The target was the Activator of Hsp90 ATPase homologue 1/2-like C-terminal domain-containing protein from Actinomycetota.

Target sequence: MDVTQPIRAKVTVPTDPERAFELFTNKMGTWWPVESYSRAVSEFEHEDVEVAELVFQARMGGSILERMTDGRVLPWAEVIAWQPPQRVVLSWRPHSLPEPPTELEVTFAARAGATSVELEHRGWERLSDEFRANLHEIYARGWPFTLRCFAEAGRDVASS

Starting nanobody, numbered sequentially along the chain: EVQLQESGGGLVQAGGSLRLSCAASGRTSRIGIMGWFRQAPGKEREFVAEIYVRDGSTYYADSVKGRFTISRDNAKNTVYLQMNSLKPEDTAVYYCAAYNGYGVDHTYWGQGTQVTVSS

A model of the two together, with the target as the first chain:
Amino acid sequence: MDVTQPIRAKVTVPTDPERAFELFTNKMGTWWPVESYSRAVSEFEHEDVEVAELVFQARMGGSILERMTDGRVLPWAEVIAWQPPQRVVLSWRPHSLPEPPTELEVTFAARAGATSVELEHRGWERLSDEFRANLHEIYARGWPFTLRCFAEAGRDVASS
Amino acid sequence: EVQLQESGGGLVQAGGSLRLSCAASGRTSRIGIMGWFRQAPGKEREFVAEIYVRDGSTYYADSVKGRFTISRDNAKNTVYLQMNSLKPEDTAVYYCAAYNGYGVDHTYWGQGTQVTVSS
């Protein structure tokens, strides 16, 4: 795959767009696979810290924040477009690498009894050659898995 | 720290099979993903397969789909790579890896095990 092309992933959840959007944003901490994808387990694996809380500040200009068990609060992203329940765009930089942020767009489209959730991660051309290919490959494998975790949570919400 | 120990490499005829094992020890509760990479002489290390600890989901490089299977024994913190229908092009040092999704500097690597496929 060309490592400058957007990464796209898609799932369908058996809820309306309002509930799907809420689950993806305000309730991200209930389903995000922090044991695989968090700053605590990637940047700080040699320290005795865990993710205590994942907070999505659901508003224009809000942040996604990782709170660690030692009290540190580290950002993942900022909201740069906010159009509930159809669309959110994030300036995405969940690390301390000396690299500019990428962009993550998530859209929510109504279907009969369900919502199609589509993710596009772009802006790879902004990264230096040192990190671009490796990060692109990680996210190309990671987004399908992460969205599966989201879809599982969506099915659980629908059946409650 | 996490330590990884590969085993099961060797010499095999084309069309044959091998099973690689990787045992993880140390602070393994922090590992979210385990996988296999390989490096042939004069080439860059390339992704082969990975498995997610959370739910056992797997992902494969196109070059090995249908021939290789990754699996995990949760009780022993061990992953396996079953390699069937081996080709000379599969000749490489195979490395076990344990990692999480951000940053390459946080990947734990094994020492590698040689797989040689003769025609």

All structures and binding effects described here were computed, and none was measured in a laboratory.

## Round 1: Gly101 and Tyr108

The binder's CDR3 received leucine in place of Gly101, which shared a backbone hydrogen bond with target Ser36, and phenylalanine in place of Tyr108, which lay against target Glu45. Judged against the starting design, the pair conferred greatly diminished predicted binding. No credible complex emerged. Leucine may have crowded the backbone contact, but neither mutation was tested alone.

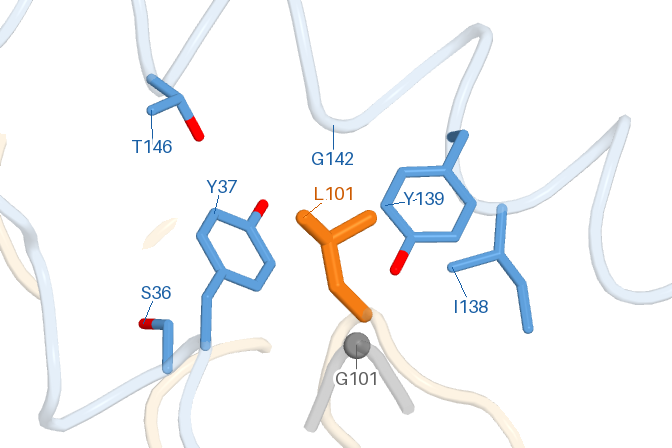
Leucine in place of Gly101 near target Ser36 and Tyr37, with the old side chain gray, the new one orange and target residues blue. Dashes in these pictures mark polar contacts in a single prediction; only those that persist from model to model count as bonds in the text.

## Round 2: Tyr102

Leucine went in place of CDR3 Tyr102, which nestled against target Tyr37, Ser38, Pro94 and Tyr139. The mutant's predicted binding was enhanced, and it became the incumbent. Leucine kept the first three contacts and reached Trp76, while the binder's Gly103 backbone gained a hydrogen bond to Tyr139. A compact, branched side chain probably suited this largely hydrophobic pocket better.

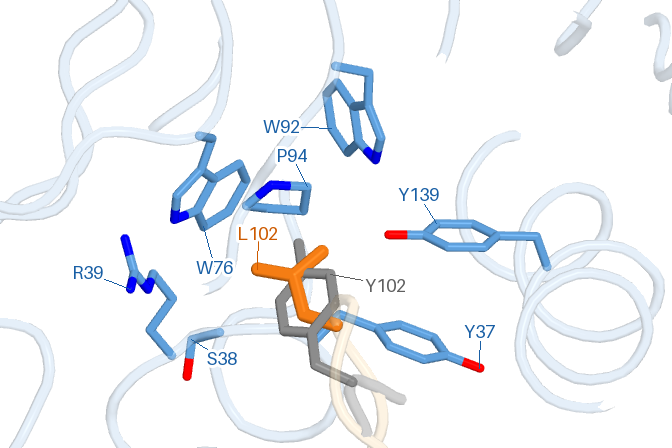
Leucine in place of Tyr102 among target Tyr37, Ser38, Trp76, Pro94 and Tyr139.

## Round 3: Tyr52 and Tyr99

Aspartate in place of CDR2 Tyr52 accompanied glycine in place of CDR3 Tyr99. Tyr52 had rested on target Ser36, Tyr37 and Phe145, hydrogen-bonding to Tyr37; Tyr99 had grazed Arg141. There was reason to expect far weaker binding, and the variant found no reliable placement. A small charged group against aromatic rings was a plausible cause, although glycine may also have loosened CDR3.

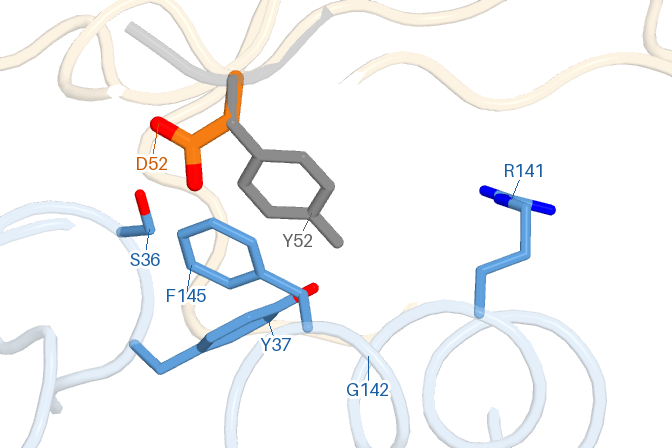
Aspartate in place of Tyr52, overlaid on the earlier pose beside target Ser36, Tyr37 and Phe145.

## Round 4: Arg30 and Tyr59

Asparagine went in place of CDR1 Arg30, and glutamine in place of CDR2 Tyr59. Arg30 had hydrogen-bonded to the target backbone at Ala40, Glu45, Glu47 and Val49 and paired with target Glu50; Tyr59 had brushed Arg141. The computed verdict was inconsequential, so the incumbent stayed. Asn30 only skimmed the target, whereas Gln59 lay against Arg141 and bonded to its backbone. That gain may have offset the loss, or Arg30 mattered less than its bonds suggested.

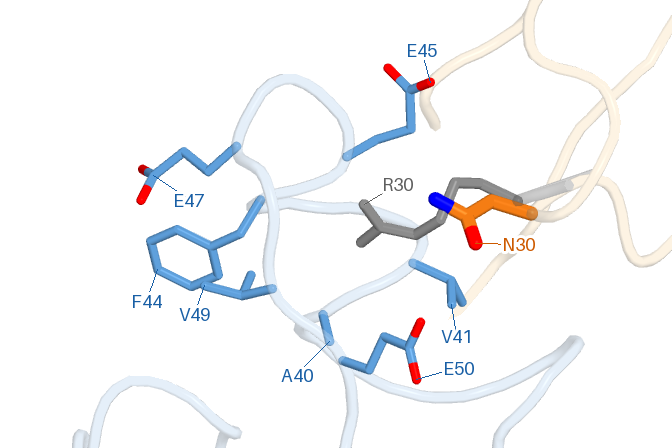
Asparagine in place of Arg30 near target Ala40, Glu45, Glu47, Val49 and Glu50.

## Round 5: Glu50 and Asn100

Valine in place of the binder's Glu50, the CDR2 salt-bridge partner of target Arg141, came with glycine in place of CDR3 Asn100, which touched target Val41 and hydrogen-bonded to its backbone. Following these mutations, the binder was predicted to bind far more weakly. It had no convincing pose. Neither replacement could supply the original side-chain bond, and either loss might have been responsible.

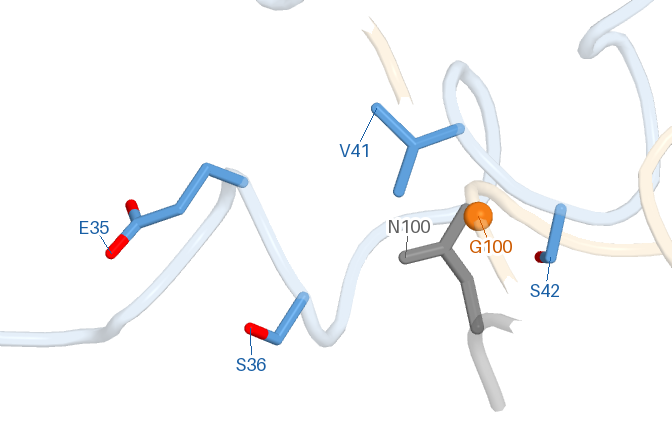
Glycine in place of Asn100, overlaid on the earlier pose beside target Val41 and Ser42.

## Round 6: Gly32

The binder was altered by glutamate in place of CDR1 Gly32, whose backbone hydrogen-bonded to target Ser36. Its predicted grip was greatly loosened. No dependable complex formed in the model. Crowding could explain this, as could repulsion from nearby target Glu35.

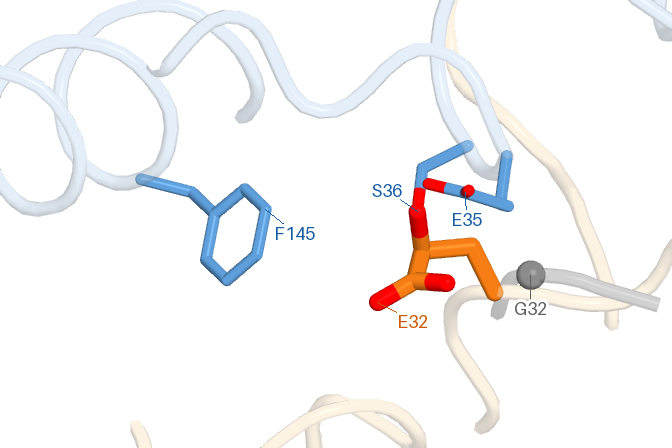
Glutamate in place of Gly32 near target Glu35 and Ser36.

## Round 7: Gly32

Arginine went in place of the same glycine beside target Ser36. Judged against the incumbent, it conferred much poorer predicted binding. Arg32 leaned on target Glu35 and Ser36, but the backbone bond to Ser36 vanished, as did the bond from binder Gly103 to target Tyr139. Since both charges fared badly, the position probably needed glycine's small size or backbone freedom.

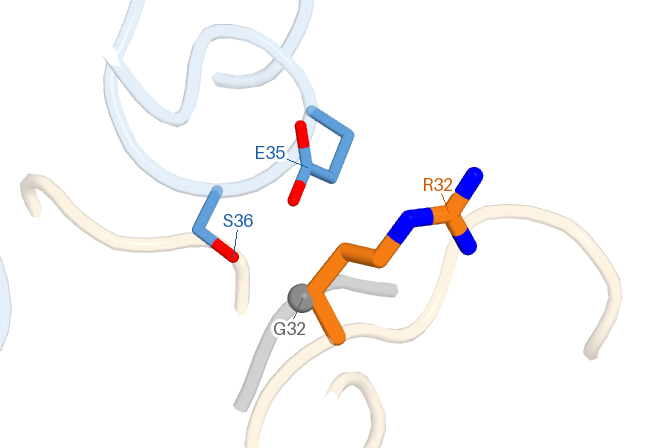
Arginine in place of Gly32 beside target Glu35 and Ser36.

## Round 8: Tyr108

Lysine went in place of Tyr108, which both touched and hydrogen-bonded to target Glu45. The mutant's predicted binding was essentially preserved, and the incumbent remained. Lys108 formed a salt bridge with Glu45, apparently exchanging one adequate polar contact for another.

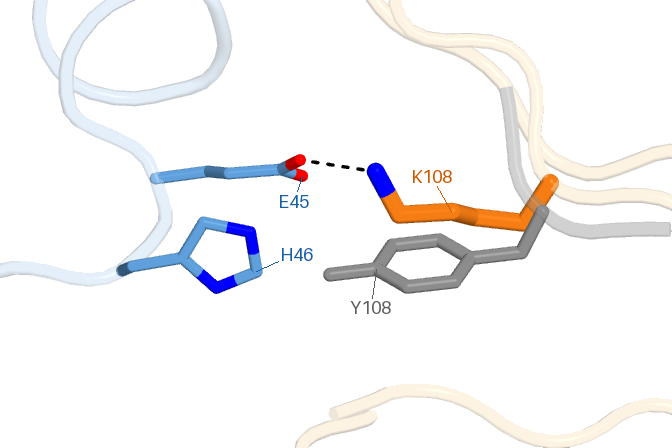
Lysine in place of Tyr108 near target Glu45 and His46.

## Round 9: Tyr59 and Tyr108

Histidine in place of Tyr59, which grazed target Arg141, was combined with leucine in place of Tyr108, the partner of target Glu45. There was reason to expect weaker binding. His59 settled against Arg141, but Leu108 made no lasting contact, and binder Arg30 lost its salt bridge to target Glu50. Leaving Glu45 without this polar partner may have contributed, though the two mutations could not be separated.

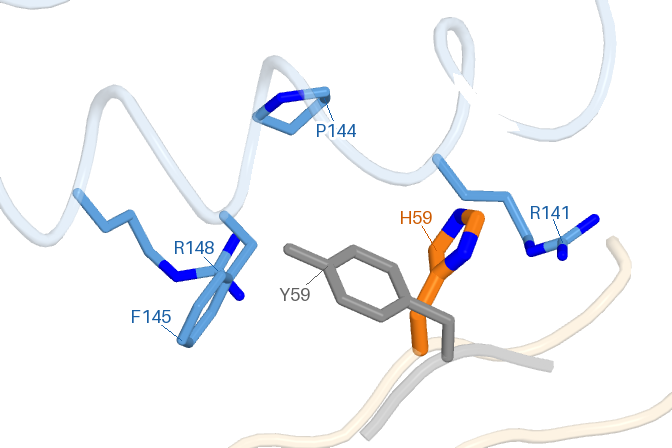
Histidine in place of Tyr59 near target Arg141, Pro144 and Arg148.

## Round 10: Asp55 and Asp105

Asparagine went in place of CDR2 Asp55, which skimmed target Phe145, and alanine in place of CDR3 Asp105, which lay against target Asn134 and Ile138 and hydrogen-bonded to the former. The computed verdict was beneficial, and the pair entered the incumbent. Asn55 rested on Phe145, while Ala105 only brushed its neighbours. Elsewhere, binder Arg27 reached target His46 and binder Tyr99 bonded to target Arg141. Shedding negative charge beside hydrophobic residues on an acidic target may have helped, but neither mutation could be credited alone.

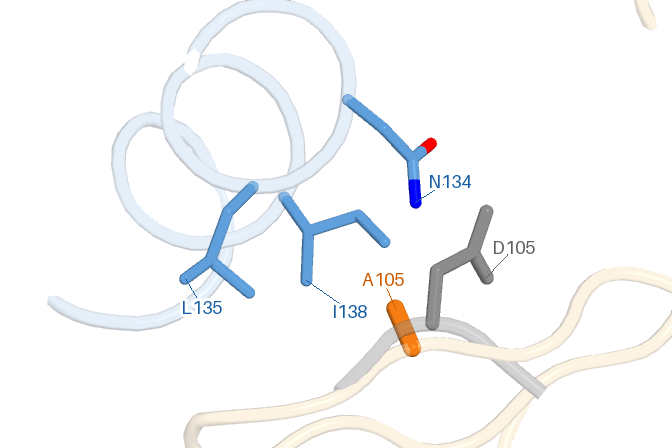
Alanine in place of Asp105 near target Asn134, Leu135 and Ile138.

## Round 11: Ile31

Arginine went in place of CDR1 Ile31, which had no persistent target contact. Following this mutation, the binder was predicted to bind more weakly. Arg31 touched target Val41 and bonded to the backbone of Ala40 and Val49, while binder Arg30 lost its bonds to Ala40, Glu45 and Glu47. The adjacent arginines seemed to compete for one site, and new contacts from binder Asn100 and Ala105 did not compensate.

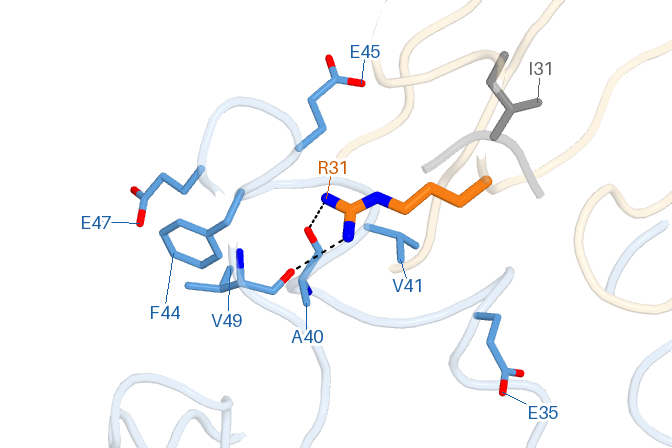
Arginine in place of Ile31 near target Ala40, Val41 and Val49.

## Round 12: His106

The binder was altered by asparagine in place of CDR3 His106, which lay against target Glu45. Its predicted grip stayed about as it was, and the mutation was not kept. Asn106 met target Ser42 and bonded to its backbone, while binder Tyr99 lost its bond to target Arg141, perhaps an even trade.

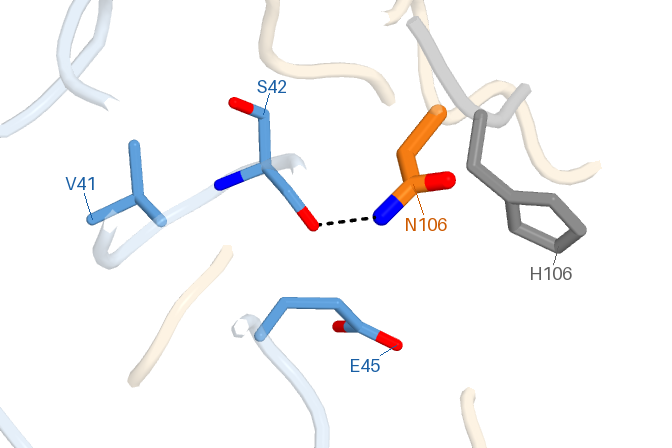
Asparagine in place of His106 near target Ser42 and Glu45.

## Round 13: Ile31 and His106

Arginine in place of the unengaged Ile31 was joined with asparagine in place of His106, the neighbour of target Glu45. Judged against the incumbent, they conferred no appreciable change in predicted binding and were set aside. Arg31 again took target Ala40 from binder Arg30, but Asn106 now bonded to both target Ser42 and Glu45, and binder Gly32 gained a backbone bond with target Glu35. Asparagine thus appeared to cancel the arginine's cost, although it had brought no gain alone.

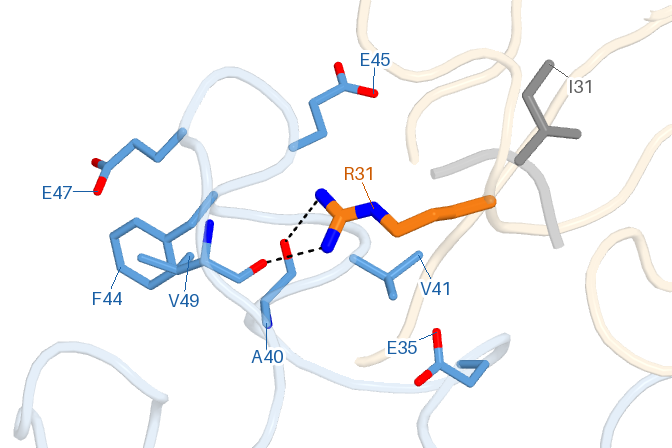
Arginine in place of Ile31 near target Glu35, Ala40, Val41 and Val49.

## Round 14: Gly101

Proline went in place of Gly101, the backbone partner of target Ser36. The mutant's predicted binding was sharply diminished, and no trustworthy pose remained. Proline lacks an amide hydrogen and restricts the backbone. Together with the leucine variant of round 1, this suggested that the loop needed glycine to approach Ser36.

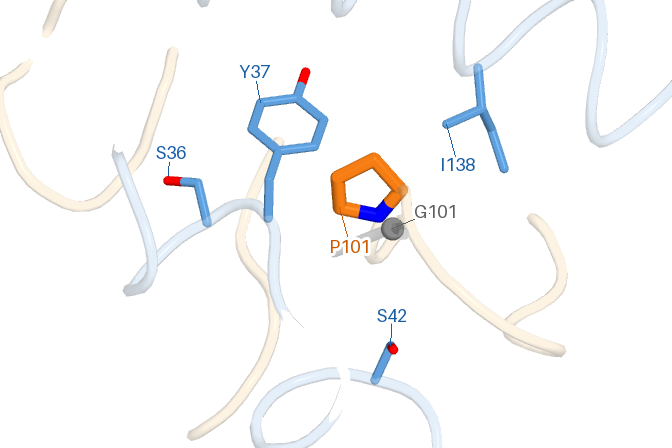
Proline in place of Gly101 near target Ser36 and Tyr37.

## Round 15: Tyr52 and Tyr108

Methionine went in place of Tyr52, which engaged target Ser36, Tyr37 and Phe145, and glutamine in place of Tyr108, which held target Glu45. There was reason to expect much weaker binding. Met52 touched Pro33 and Phe145 but left Ser36 and Tyr37, and Gln108 made no stable contact. New contacts around target Arg141, Pro144 and Arg148 suggested that the binder had shifted. Tyr52's ring and hydroxyl were probably missed, although both of its replacements came with a second mutation.

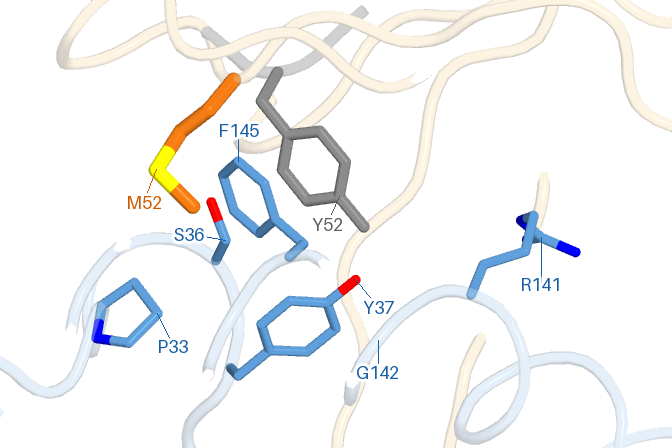
Methionine in place of Tyr52 near target Pro33, Tyr37 and Phe145.

## Round 16: Arg54 and Gly103

Histidine in place of CDR2 Arg54 accompanied threonine in place of CDR3 Gly103. Arg54 had touched target Pro33, formed a salt bridge with Glu35 and bonded to the Trp31 backbone; Gly103 had lightly met several target residues, including His95 and Tyr139. The computed verdict was detrimental. His54 merely rested on Glu35, while Thr103 bonded to target Ser42 and touched Glu43 and His95. The loss of arginine's reach and charge, or a rearranged CDR3, may have outweighed those additions.

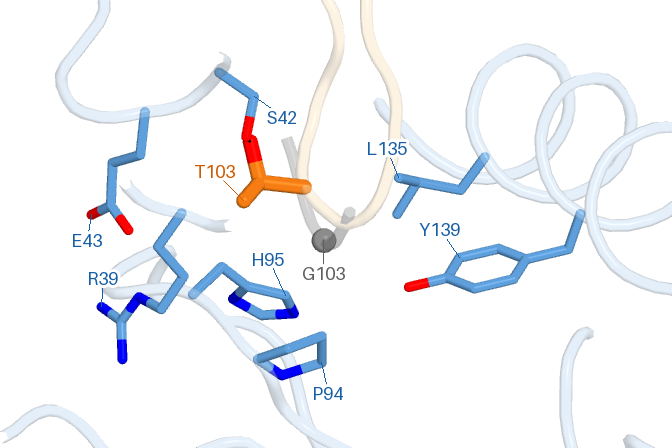
Threonine in place of Gly103 near target Ser42, Glu43 and His95.

## Round 17: Val53 and Tyr59

CDR2 received arginine in place of Val53, which had no regular target contact, and asparagine in place of Tyr59, which grazed target Arg148. Following these mutations, the binder was predicted to bind more strongly, and it became the incumbent. Arg53 still made no lasting contact, and Asn59 only brushed target Arg141 and Arg148. Binder Glu1 and Arg54 picked up target His46 and Phe145, respectively. The mutated residues' own contacts did not explain the gain.

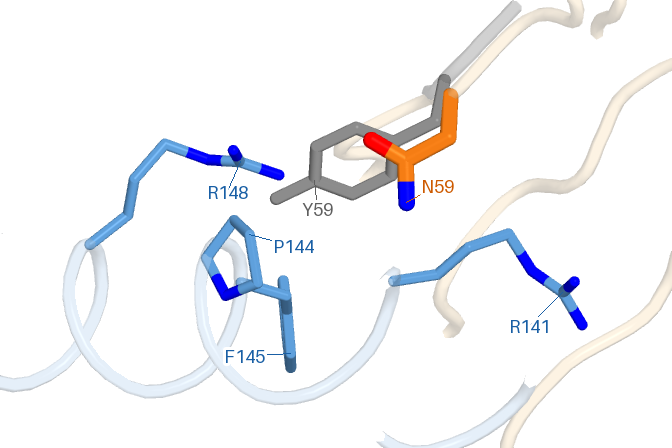
Asparagine in place of Tyr59 near target Arg141 and Arg148.

## Round 18: His106

The new incumbent was altered by asparagine in place of His106, which now hydrogen-bonded to target Glu45. Its predicted grip was left much as it was, so histidine stayed. Asn106 again bonded to the target Ser42 backbone, while binder Glu1 lost its packing against target His46. Either polar side chain seemed acceptable here.

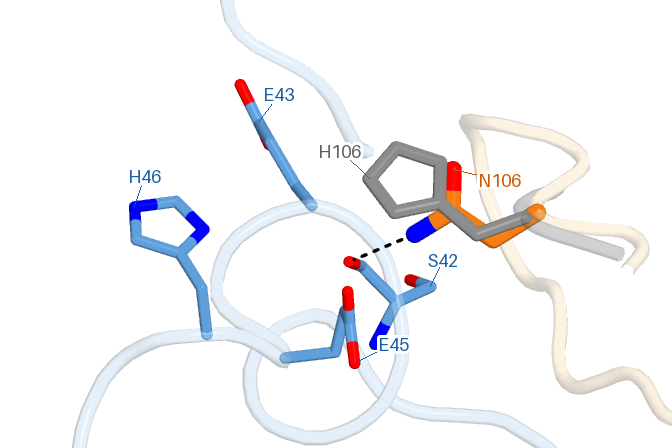
Asparagine in place of His106 near target Ser42, Glu45 and His46.

## What the predictions favored

The best design came from round 17 and carried Arg53, Asn55, Asn59, Leu102 and Ala105. It was predicted to bind far better than the starting nanobody, with a confidently modelled interface.

Final sequence: EVQLQESGGGLVQAGGSLRLSCAASGRTSRIGIMGWFRQAPGKEREFVAEIYRRNGSTNYADSVKGRFTISRDNAKNTVYLQMNSLKPEDTAVYYCAAYNGLGVAHTYWGQGTQVTVSS

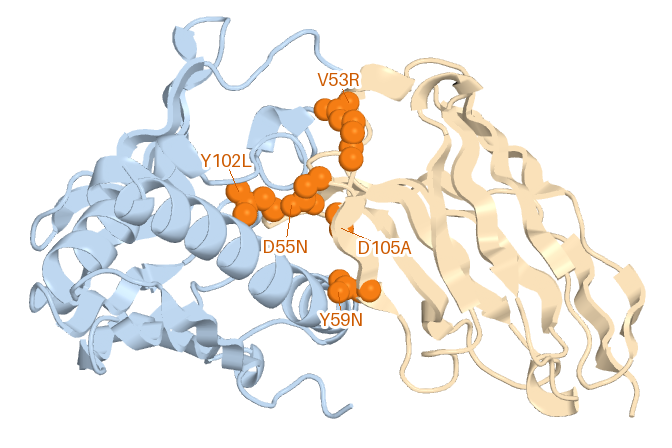
The final complex, with the target pale blue, the binder pale orange and the side chains that differ from the start as orange spheres.

The predictions favored close backbone contact with target Ser36 through binder Gly32 and Gly101. Beside it, they favored leucine at 102, in the pocket of target Tyr37, Ser38, Trp76, Trp92 and Pro94, and tyrosine at 52, against target Tyr37 and Phe145. Leucine was the only improvement traced to a single mutation.

Around this core, the favored design matched charge and backbone polarity: binder Glu50 with target Arg141, binder Arg54 with target Glu35, and binder Asn100 with the target Val41 backbone. Evidence for these three, as for Tyr52, came from paired mutations. Neutral residues at 55 and 105 were favored together, as were Arg53 and Asn59. There was more latitude along the target's acidic loop, where histidine or asparagine served at 106 and tyrosine or lysine at 108, and where Arg30's many bonds could be given up in one pairing.

The predictions argued against replacing either glycine beside Ser36, removing Tyr52, stripping the polar groups from 50 and 100 together, or adding arginine at 31 on its own. New contacts were a poor guide when they came at the expense of existing ones.